Fitting a nanobody to an HK97 gp10 family phage protein

How do you get a few loops to hold on to a surface built mostly of helices, where greasy side chains sit among charged and polar ones? Covering the greasy parts is favorable, but every polar group that loses its water needs a new partner. That is the problem a nanobody faces on our target, an HK97 gp10 family phage protein. Nothing here was measured: the structures and the effects on binding are all computed predictions.

Here is the target: MADSFTKFKIRMGLRTEQIKRNAEKAVRRAAVAADTWVVLATPVDTGRARANWLTSIGSIGKETTQDTDGDGTATINASTRKIEQWSLGRGTIYITNSLPYIGLLDKGSSAQRPEGMTAGAIQAAQHQLDNAHLLK

And here is the starting nanobody: EVQLVESGGGVVQPGGSLRLSCAASGSISNALALAWYRQAPGKQRELVALIPGKSISNSADSVKGRFTISRVNAKDTVYLQMNSLRPEDTALYYCYMAWLEGIRTLRYWGQGTLVTVSS

The predicted pose of the binder on its target:
């Protein structure tokens, strides 16, 4: 049977074969922006949902942790360190949350936020990619 | 170092409106996160609204439909439009911005602007 519990994933994979160092920097910034947004947009009770935004490279992480992170800083910093290790040829950057209830949080419990956390994270990543054409 | 200066707070009656401004000393175009937080007396600081780009924003459940965050990159300024204000909205309101520098997220807070809603 396929994995039965609800997962929330942001896929930041780029199909890359000939991407230069500037493209690597753009992808890393986009991934960090998506991670930052989704962590900060996650509703807080104890901070456990925020702490479970975990980053992996090359394979989808399925772990959960009992850690909590009220303001999201430690979670974002840990993800940023992992994303900095990514380079062309290392596969897809995955930003995942494997808590069973995360899908309920993402659906936007009110009509006032129909986009949910996933849509906002994708927009944050796209914003960085749109601004990334630079220089030398 | 980036500095954030909030303005626009004040005393307003219930049902009233205020617009808060947060001016940054640096460019906000590539900030990772732009947000408003608030802290009422005796309470923890809480996120009020968050904006990652130009068109999608996220507001706390307690202020949905009443508060709107926006940004004007050309002015390096973030705004919070607060409508239908209630006494429970009384708080010190803080601007928050995050940037990525190397492998670290740099976080900046303003000093806050006081909003008092009194009946």
């Amino acid at each position: 049977m396929a994995d039965s519990f609800t997962k929330f994933k942001i896929r930041m994979g780029l199909r890359t074969e000939q991407i230069k160092r500037n493209a690597e920097k753009a992808v890393r910034r986009a991934a960090v922006a998506a991670d930052t947004w989704v962590v900060l947009a996650t509703p807080v009770d104890t901070g456990r949902a925020r702490a479970n935004w975990l980053t992996s490279i090359g394979s989808i992480g399925k772990e959960t942790t009992q850690d909590t992170d009220g303001d999201g800083t430690a979670t974002i910093n840990a993800s940023t360190r992992k994303i900095e290790q990514w380079s062309l040829g290392r596969g897809t950057i995955y930003i995942t949350n494997s808590l069973p209830y995360i899908g309920l949080l993402d659906k936007g419990s009110s009509a006032q936020r129909p986009e949910g956390m996933t849509a906002g994270a994708i927009q944050a990543a796209q914003h960085q990619l749109d601004n990334a054409h630079l220089l030398k | 170092e980036v500095q954030l200066v909030e303005s626009g707070g004040g005393v307003v009656q219930p049902g009233g409106s205020l617009r808060l401004s947060c001016a940054a000393s640096g460019s906000i175009s590539n900030a990772l996160a732009l947000a408003w937080y608030r802290q009422a007396p005796g309470k923890q600081r809480e996120l009020v609204a968050l904006i990652p780009g130009k068109s999608i924003s996220n507001s706390a459940d307690s202020v949905k439909g009443r508060f709107t965050i926006s940004r004007v990159n050309a002015k390096d300024t973030v705004y919070l439009q607060m409508n239908s204000l209630r006494p429970e909205d009384t708080a010190l309101y803080y601007c928050y911005m995050a940037w990525l520098e190397g492998i670290r997220t740099l976080r900046y807070w303003g000093q806050g602007t006081l909003v008092t809603v009194s009946s």

Numbering runs sequentially along each chain, without an antibody scheme. In each round, a script makes changes to the best design so far, which we call the parent.

We begin in the binder's CDR2 loop, changing Leu50 to Arg. The leucine rests against the target's Trp37. Computed binding stays about level, and we keep the parent. The arginine still lies on Trp37, while the binder shifts and trades some contacts elsewhere. Perhaps arginine's hydrocarbon stem can stand in for leucine.

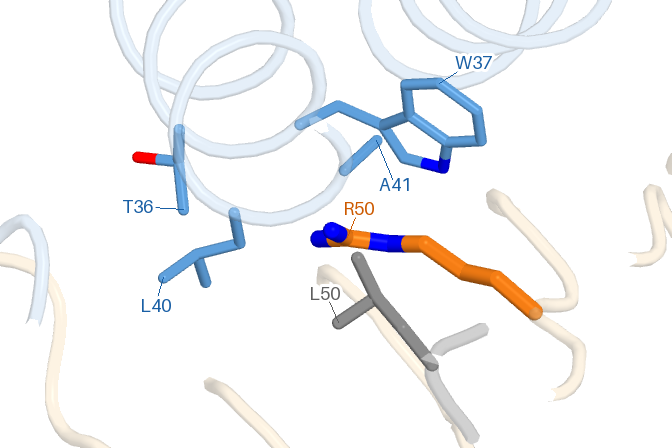
Leu50 to Arg, with the old side chain gray, the new one orange, and target residues Thr36, Trp37, Leu40 and Ala41 blue. Dashes in these pictures mark polar contacts in a single prediction; only those that persist from model to model count as bonds in the text.

Round two combines Ser55 to Thr and Asn58 to Gly in CDR2 with Leu100 to Pro in CDR3. The serine has no regular partner, the asparagine meets target Trp37, and the leucine meets target Val32. The model sees little difference, so the parent stays. In a shifted pose, Thr55 and Gly58 only graze the target, and Pro100 lies against its Arg29. Contacts made and lost may roughly cancel.

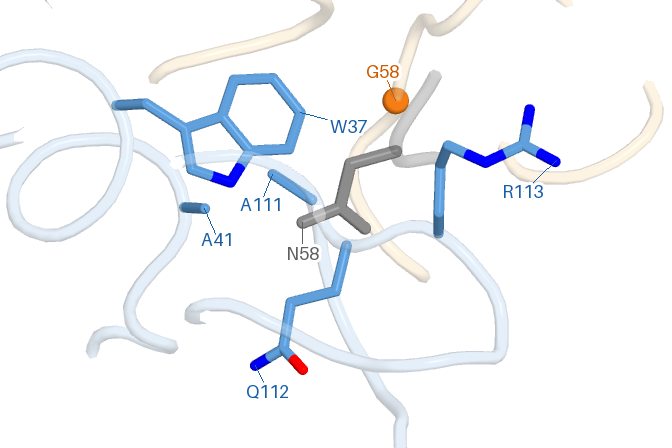
Asn58 to Gly, with target residues including Trp37, Ala41 and Arg113.

Round three changes Leu32 to Asp in CDR1, where the leucine covers the target's Val32 and Ala33. Computed binding goes down sharply, and the change is dropped. The model cannot place this variant reliably. A likely reason is that a carboxylate gives up water at great cost, and these nonpolar neighbors offer nothing in return.

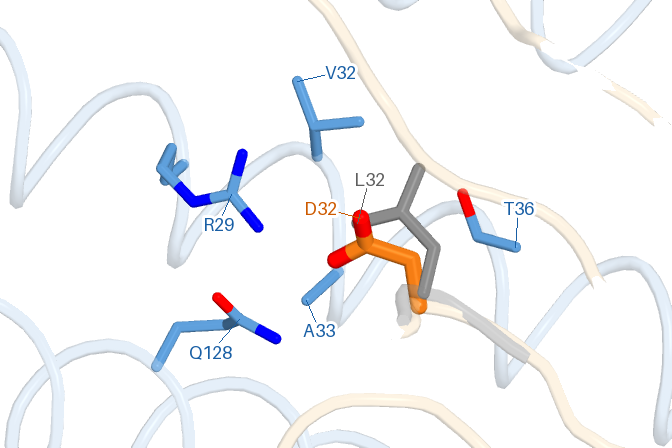
Leu32 to Asp, laid onto the parent's pose near target Val32, Ala33 and Thr36.

Round four brings Ser59 to Leu in CDR2, with Leu100 to Arg and Arg107 to Lys in CDR3. In the parent, Ser59 brushes target Arg113, Leu100 touches target Val32, and Arg107 leans on and hydrogen bonds to target Thr73. The set is predicted to diminish binding, and we discard it. No dependable pose emerges. A positive charge at binder position 100 may sit badly near target Val32 and Arg29, but we cannot separate the three changes.

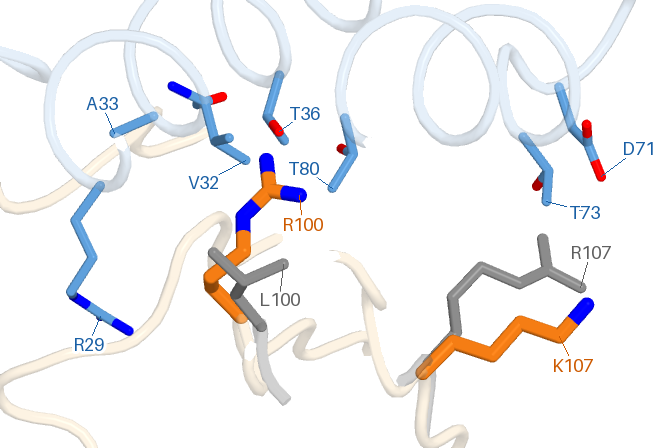
Leu100 to Arg and Arg107 to Lys, laid onto the parent's pose near target Arg29, Val32 and Thr73.

In round five we change Lys54 to Arg, at a CDR2 position with no lasting hold on the target. Computed binding goes up, and this becomes the parent. The arginine lies against target His127 and forms a salt bridge with target Asp130. Its flat, charged guanidinium group plausibly suits a ring and a carboxylate together better than lysine's amine does. The pose also shifts, bringing CDR3 new contacts with target Arg28, Arg29 and Gln128, so the benefit may not all be local.

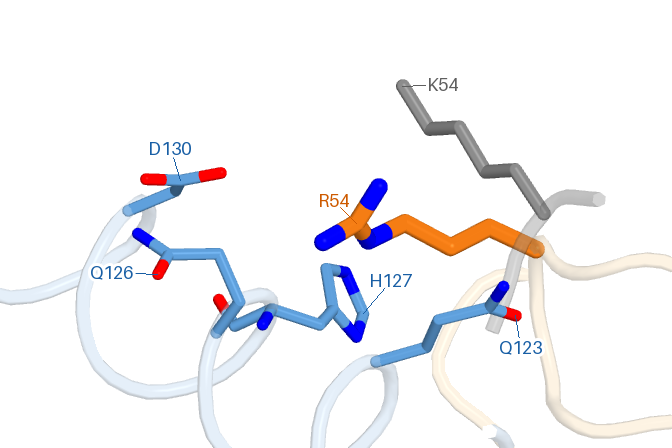
Lys54 to Arg, with target Gln123, Gln126, His127 and Asp130.

Round six alters CDR3 with Tyr96 to Trp, Leu100 to Val and Arg107 to Leu. On the target, the tyrosine touches Leu40, the leucine now reaches Arg29, Val32 and Gln128, and the arginine bonds to Thr73. The result is a large predicted loss, and none is kept. Without a trustworthy pose, we can only suspect crowding at 96, shorter reach at 100, or the missing hydrogen bond at 107.

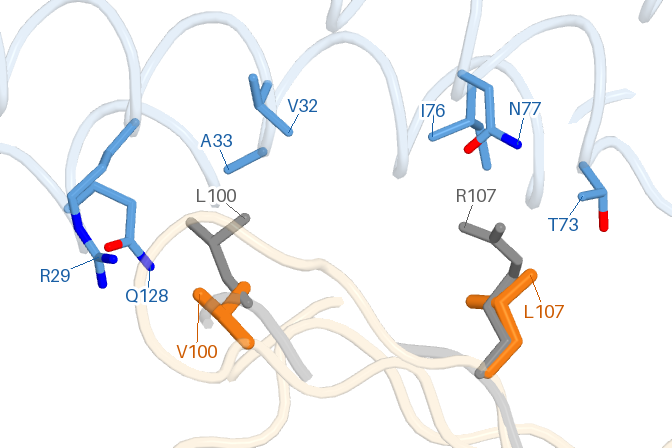
Leu100 to Val and Arg107 to Leu, laid onto the parent's pose near target Val32, Thr73 and Ile76.

Round seven is Asn58 to Glu. In this parent, the asparagine just skims target Ala41. Predicted binding hardly moves, and the asparagine stays. The glutamate finds no consistent partner, so its charge probably remains in water.

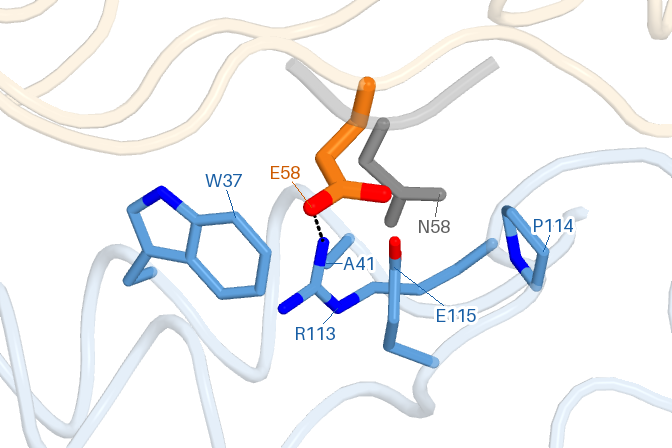
Asn58 to Glu, with target residues including Ala41, Arg113 and Glu115.

Round eight changes Pro52 to Trp in CDR2, where the proline sits against target Trp37. This variant is less likely to bind, by the model, and is set aside. Yet the tryptophan touches more of the target: Ala33, Trp37 and Ala124. Meanwhile, the binder's Leu50, Ile103 and Thr105 all give up contacts, which suggests that the bulky ring fits at the expense of the wider interface.

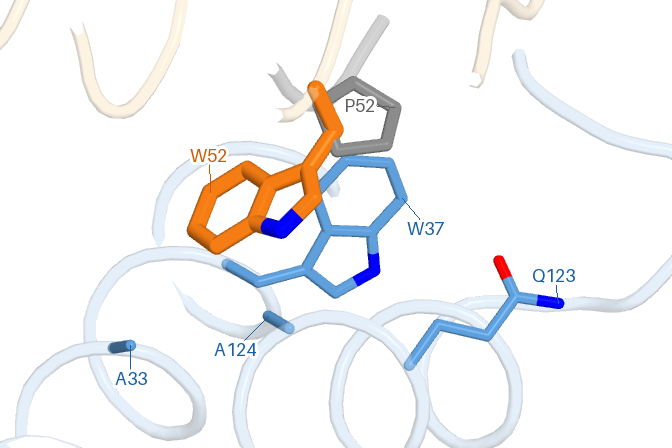
Pro52 to Trp, with target Ala33, Trp37, Gln123 and Ala124.

Next door, round nine tries Ile51 to Ser. The isoleucine makes only glancing contact with target Trp37. Computed binding is essentially unchanged, and the parent stands. Serine touches that ring just as lightly, so this side chain seems to contribute little to the interface.

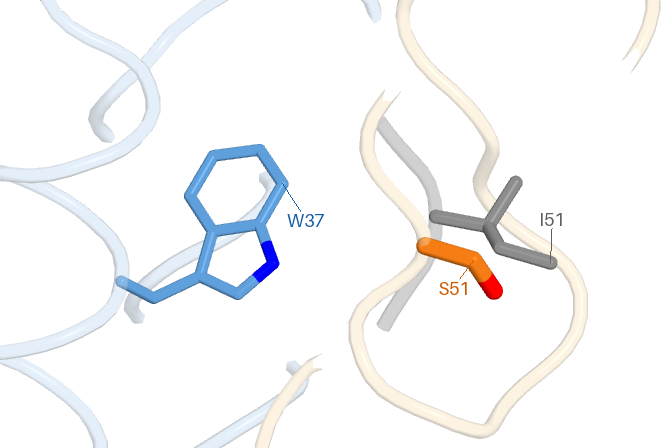
Ile51 to Ser, beside target Trp37.

Round ten joins Leu50 to Ile with two CDR3 changes, Gly102 to Thr and Ile103 to Arg. The leucine touches target Trp37 and Ala41, the glycine's backbone hydrogen bonds to target Arg29, and the isoleucine lies among target Arg28, Arg29, Thr80 and Glu84. Together they are predicted to diminish binding greatly, so we leave them behind. The variant has no reliable placement. Putting an arginine beside the target's arginines could be costly, as could branching at 50 or 102, but nothing isolates the cause.

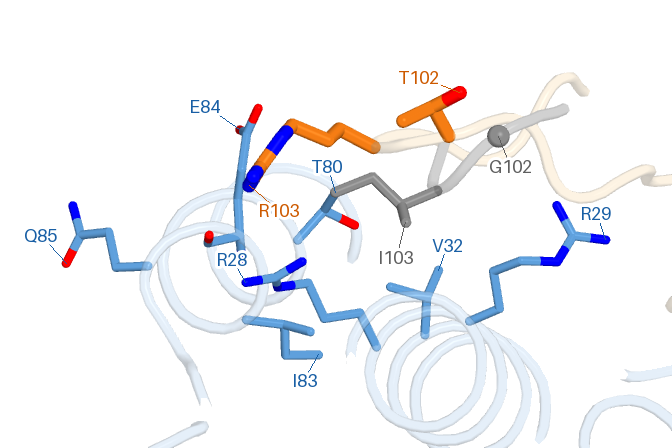
Ile103 to Arg and Gly102 to Thr, laid onto the parent's pose near target Arg28, Arg29 and Glu84.

Round eleven is Ser59 to Val, where the serine now has no persistent target contact. The prediction is about even, and we keep serine. Valine finds no partner either, and although binder Thr105 loses touch with target Thr36, that appears to matter little.

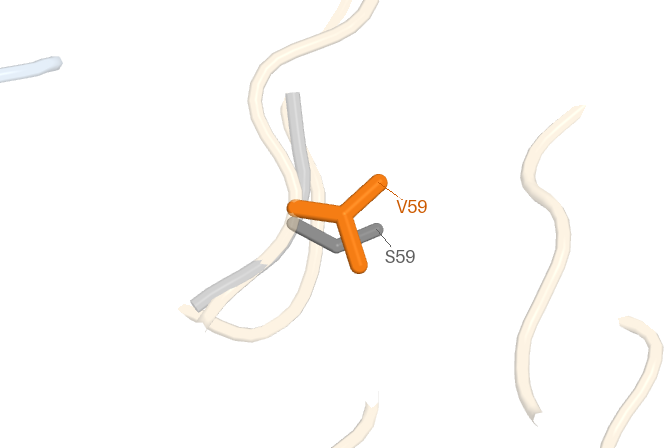
Ser59 to Val, with no target residue near enough to draw.

For round twelve we return to CDR1 with Asn30 to Gly. The asparagine lightly brushes target His127. By the model, the variant is about as likely to bind as the parent, which we retain. Glycine makes no stable contact, while binder Asp61 picks up target Gln112. Presumably there was little to lose here.

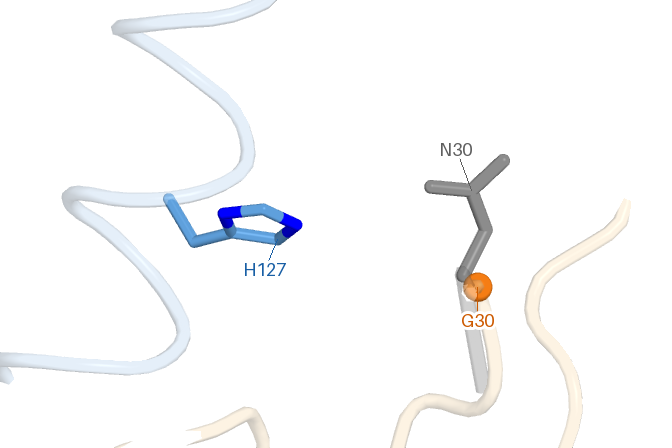
Asn30 to Gly, beside target His127.

Round thirteen changes Arg107 to Tyr. Recall that this CDR3 arginine rests on target Thr73 and hydrogen bonds to it. We get a predicted gain, and Tyr107 joins Arg54 in the parent. The hydrogen bond is gone, as are some contacts from binder Ile103 and Thr105, but the ring covers both Thr73 and Ile76 of the target. A broad aromatic face may suit this stretch of helix better than a flexible, charged chain. Lysine and leucine appeared here only alongside other changes, so their own effects remain unknown.

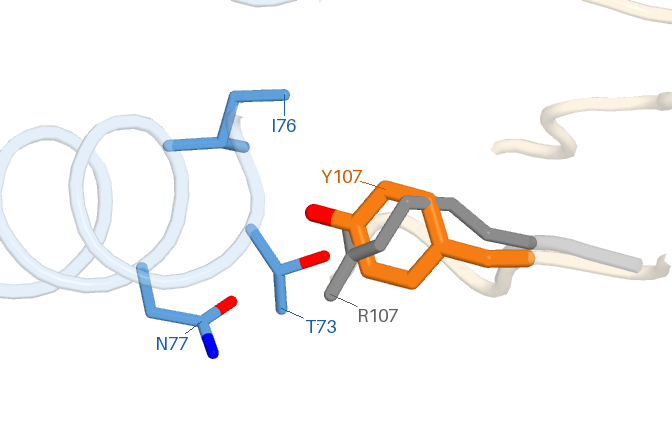
Arg107 to Tyr, with target Thr73, Ile76 and Asn77.

Round fourteen makes Tyr96 to Arg, Gly102 to Ala and Ile103 to Trp. The tyrosine touches target Leu40, the glycine's backbone bonds to target Arg29, and the isoleucine meets target Arg28, Thr80 and Glu84. Computed binding holds roughly steady, so the parent remains. Arg96 makes only faint contacts and Ala102 loses the backbone bond, but Trp103 still reaches target Arg28 and Glu84. The pose shifts, and new backbone hydrogen bonds from CDR1 may offset the losses.

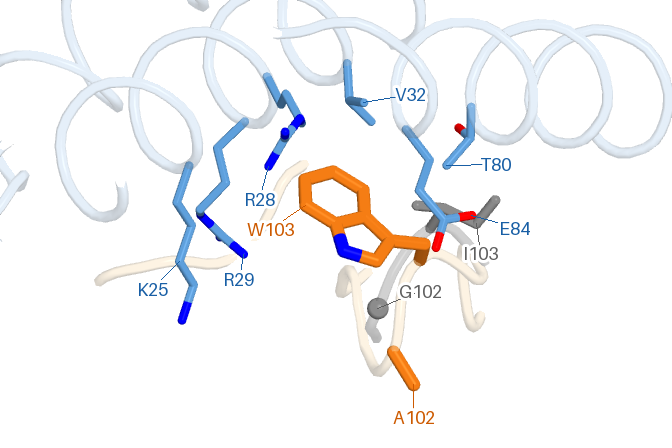
Ile103 to Trp and Gly102 to Ala, with the parent laid onto the new pose near target Arg28, Arg29 and Glu84.

Round fifteen is Leu100 to Ala, at the CDR3 residue nestled against target Arg29, Val32 and Gln128. The model finds this variant far less likely to bind, and leucine stays. There is no convincing pose, but this time the change stands alone. A methyl group probably leaves too much of the patch uncovered. Proline, tolerated in round two, offers more hydrocarbon, though it came with other changes and a different pose.

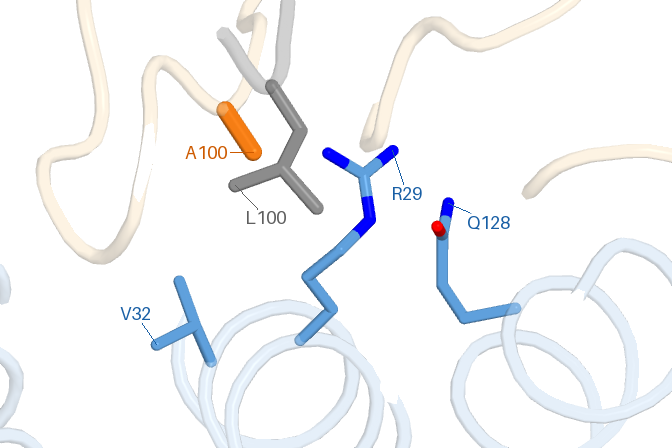
Leu100 to Ala, with target Arg29, Val32 and Gln128.

Round sixteen alters CDR2 with Pro52 to Asn, Ile56 to Tyr and Asn58 to Arg. The proline sits on target Trp37, the isoleucine grazes target Gln123, and the asparagine has no regular partner. The combination is predicted to boost binding, and all three are carried forward. Asn52 keeps the Trp37 contact and hydrogen bonds to the backbone of target Gly120. Tyr56 spreads over target Trp37, Ala119, Gly120 and Gln123, and bonds to the backbone of target Gly116. Arg58 bonds to the target backbone at Ala41, Leu105 and Glu115, and lies against its Ala41 and Met117.

Elsewhere, binder Asn30 and Arg54 regain links to target Asn131 and Asp130, while binder Tyr37 and Leu100 lose theirs to target Arg50 and Gln128. Pairing the target's exposed backbone groups is a plausible source of the gain, but no single change can take the credit.

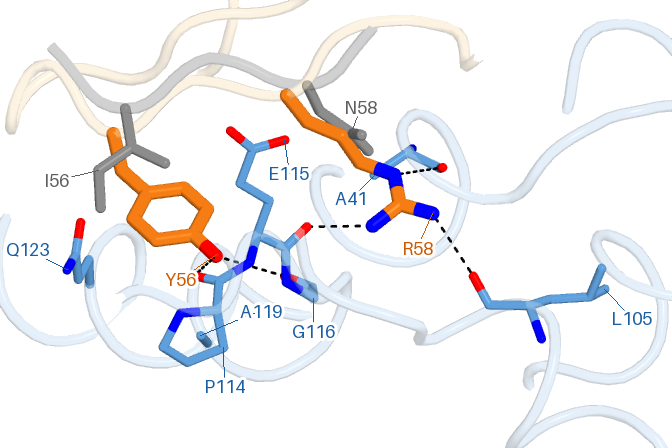
Asn58 to Arg and Ile56 to Tyr, with target residues including Ala41, Leu105, Glu115, Gly116 and Gln123.

That design is the best overall. It carries Pro52 to Asn, Lys54 to Arg, Ile56 to Tyr, Asn58 to Arg and Arg107 to Tyr, and shows a large predicted gain over the start, with a confidently modelled interface.

Here is its sequence: EVQLVESGGGVVQPGGSLRLSCAASGSISNALALAWYRQAPGKQRELVALINGRSYSRSADSVKGRFTISRVNAKDTVYLQMNSLRPEDTALYYCYMAWLEGIRTLYYWGQGTLVTVSS

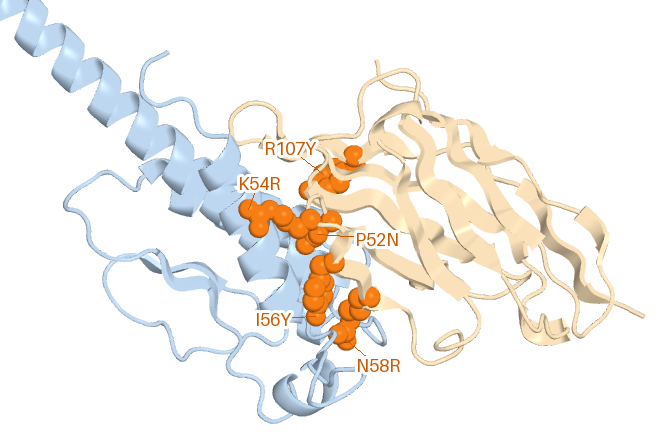
The whole final complex, with the target pale blue, the binder pale orange, and side chains that differ from the start as orange spheres.

So what does this target want? The predictions favor nonpolar cover for the helix running from its Arg29 to Ala41, supplied by the binder's Leu32, Leu50, Tyr96 and Leu100, with the clearest evidence for the leucines at 32 and 100. Around that core, single changes support arginine at 54, facing target His127 and Asp130, and tyrosine at 107, over target Thr73 and Ile76. The binder's Asn52, Tyr56 and Arg58 are favored as a group, combining close fit with hydrogen bonds to the target's backbone.

The predictions argue against a carboxylate at binder position 32, a side chain as small as alanine at 100, and a ring as bulky as tryptophan at 52. They are indifferent to the single changes tried at 30, 51 and 59. Overall, they favor keeping the nonpolar core and extending its edges with side chains that match the neighboring chemistry.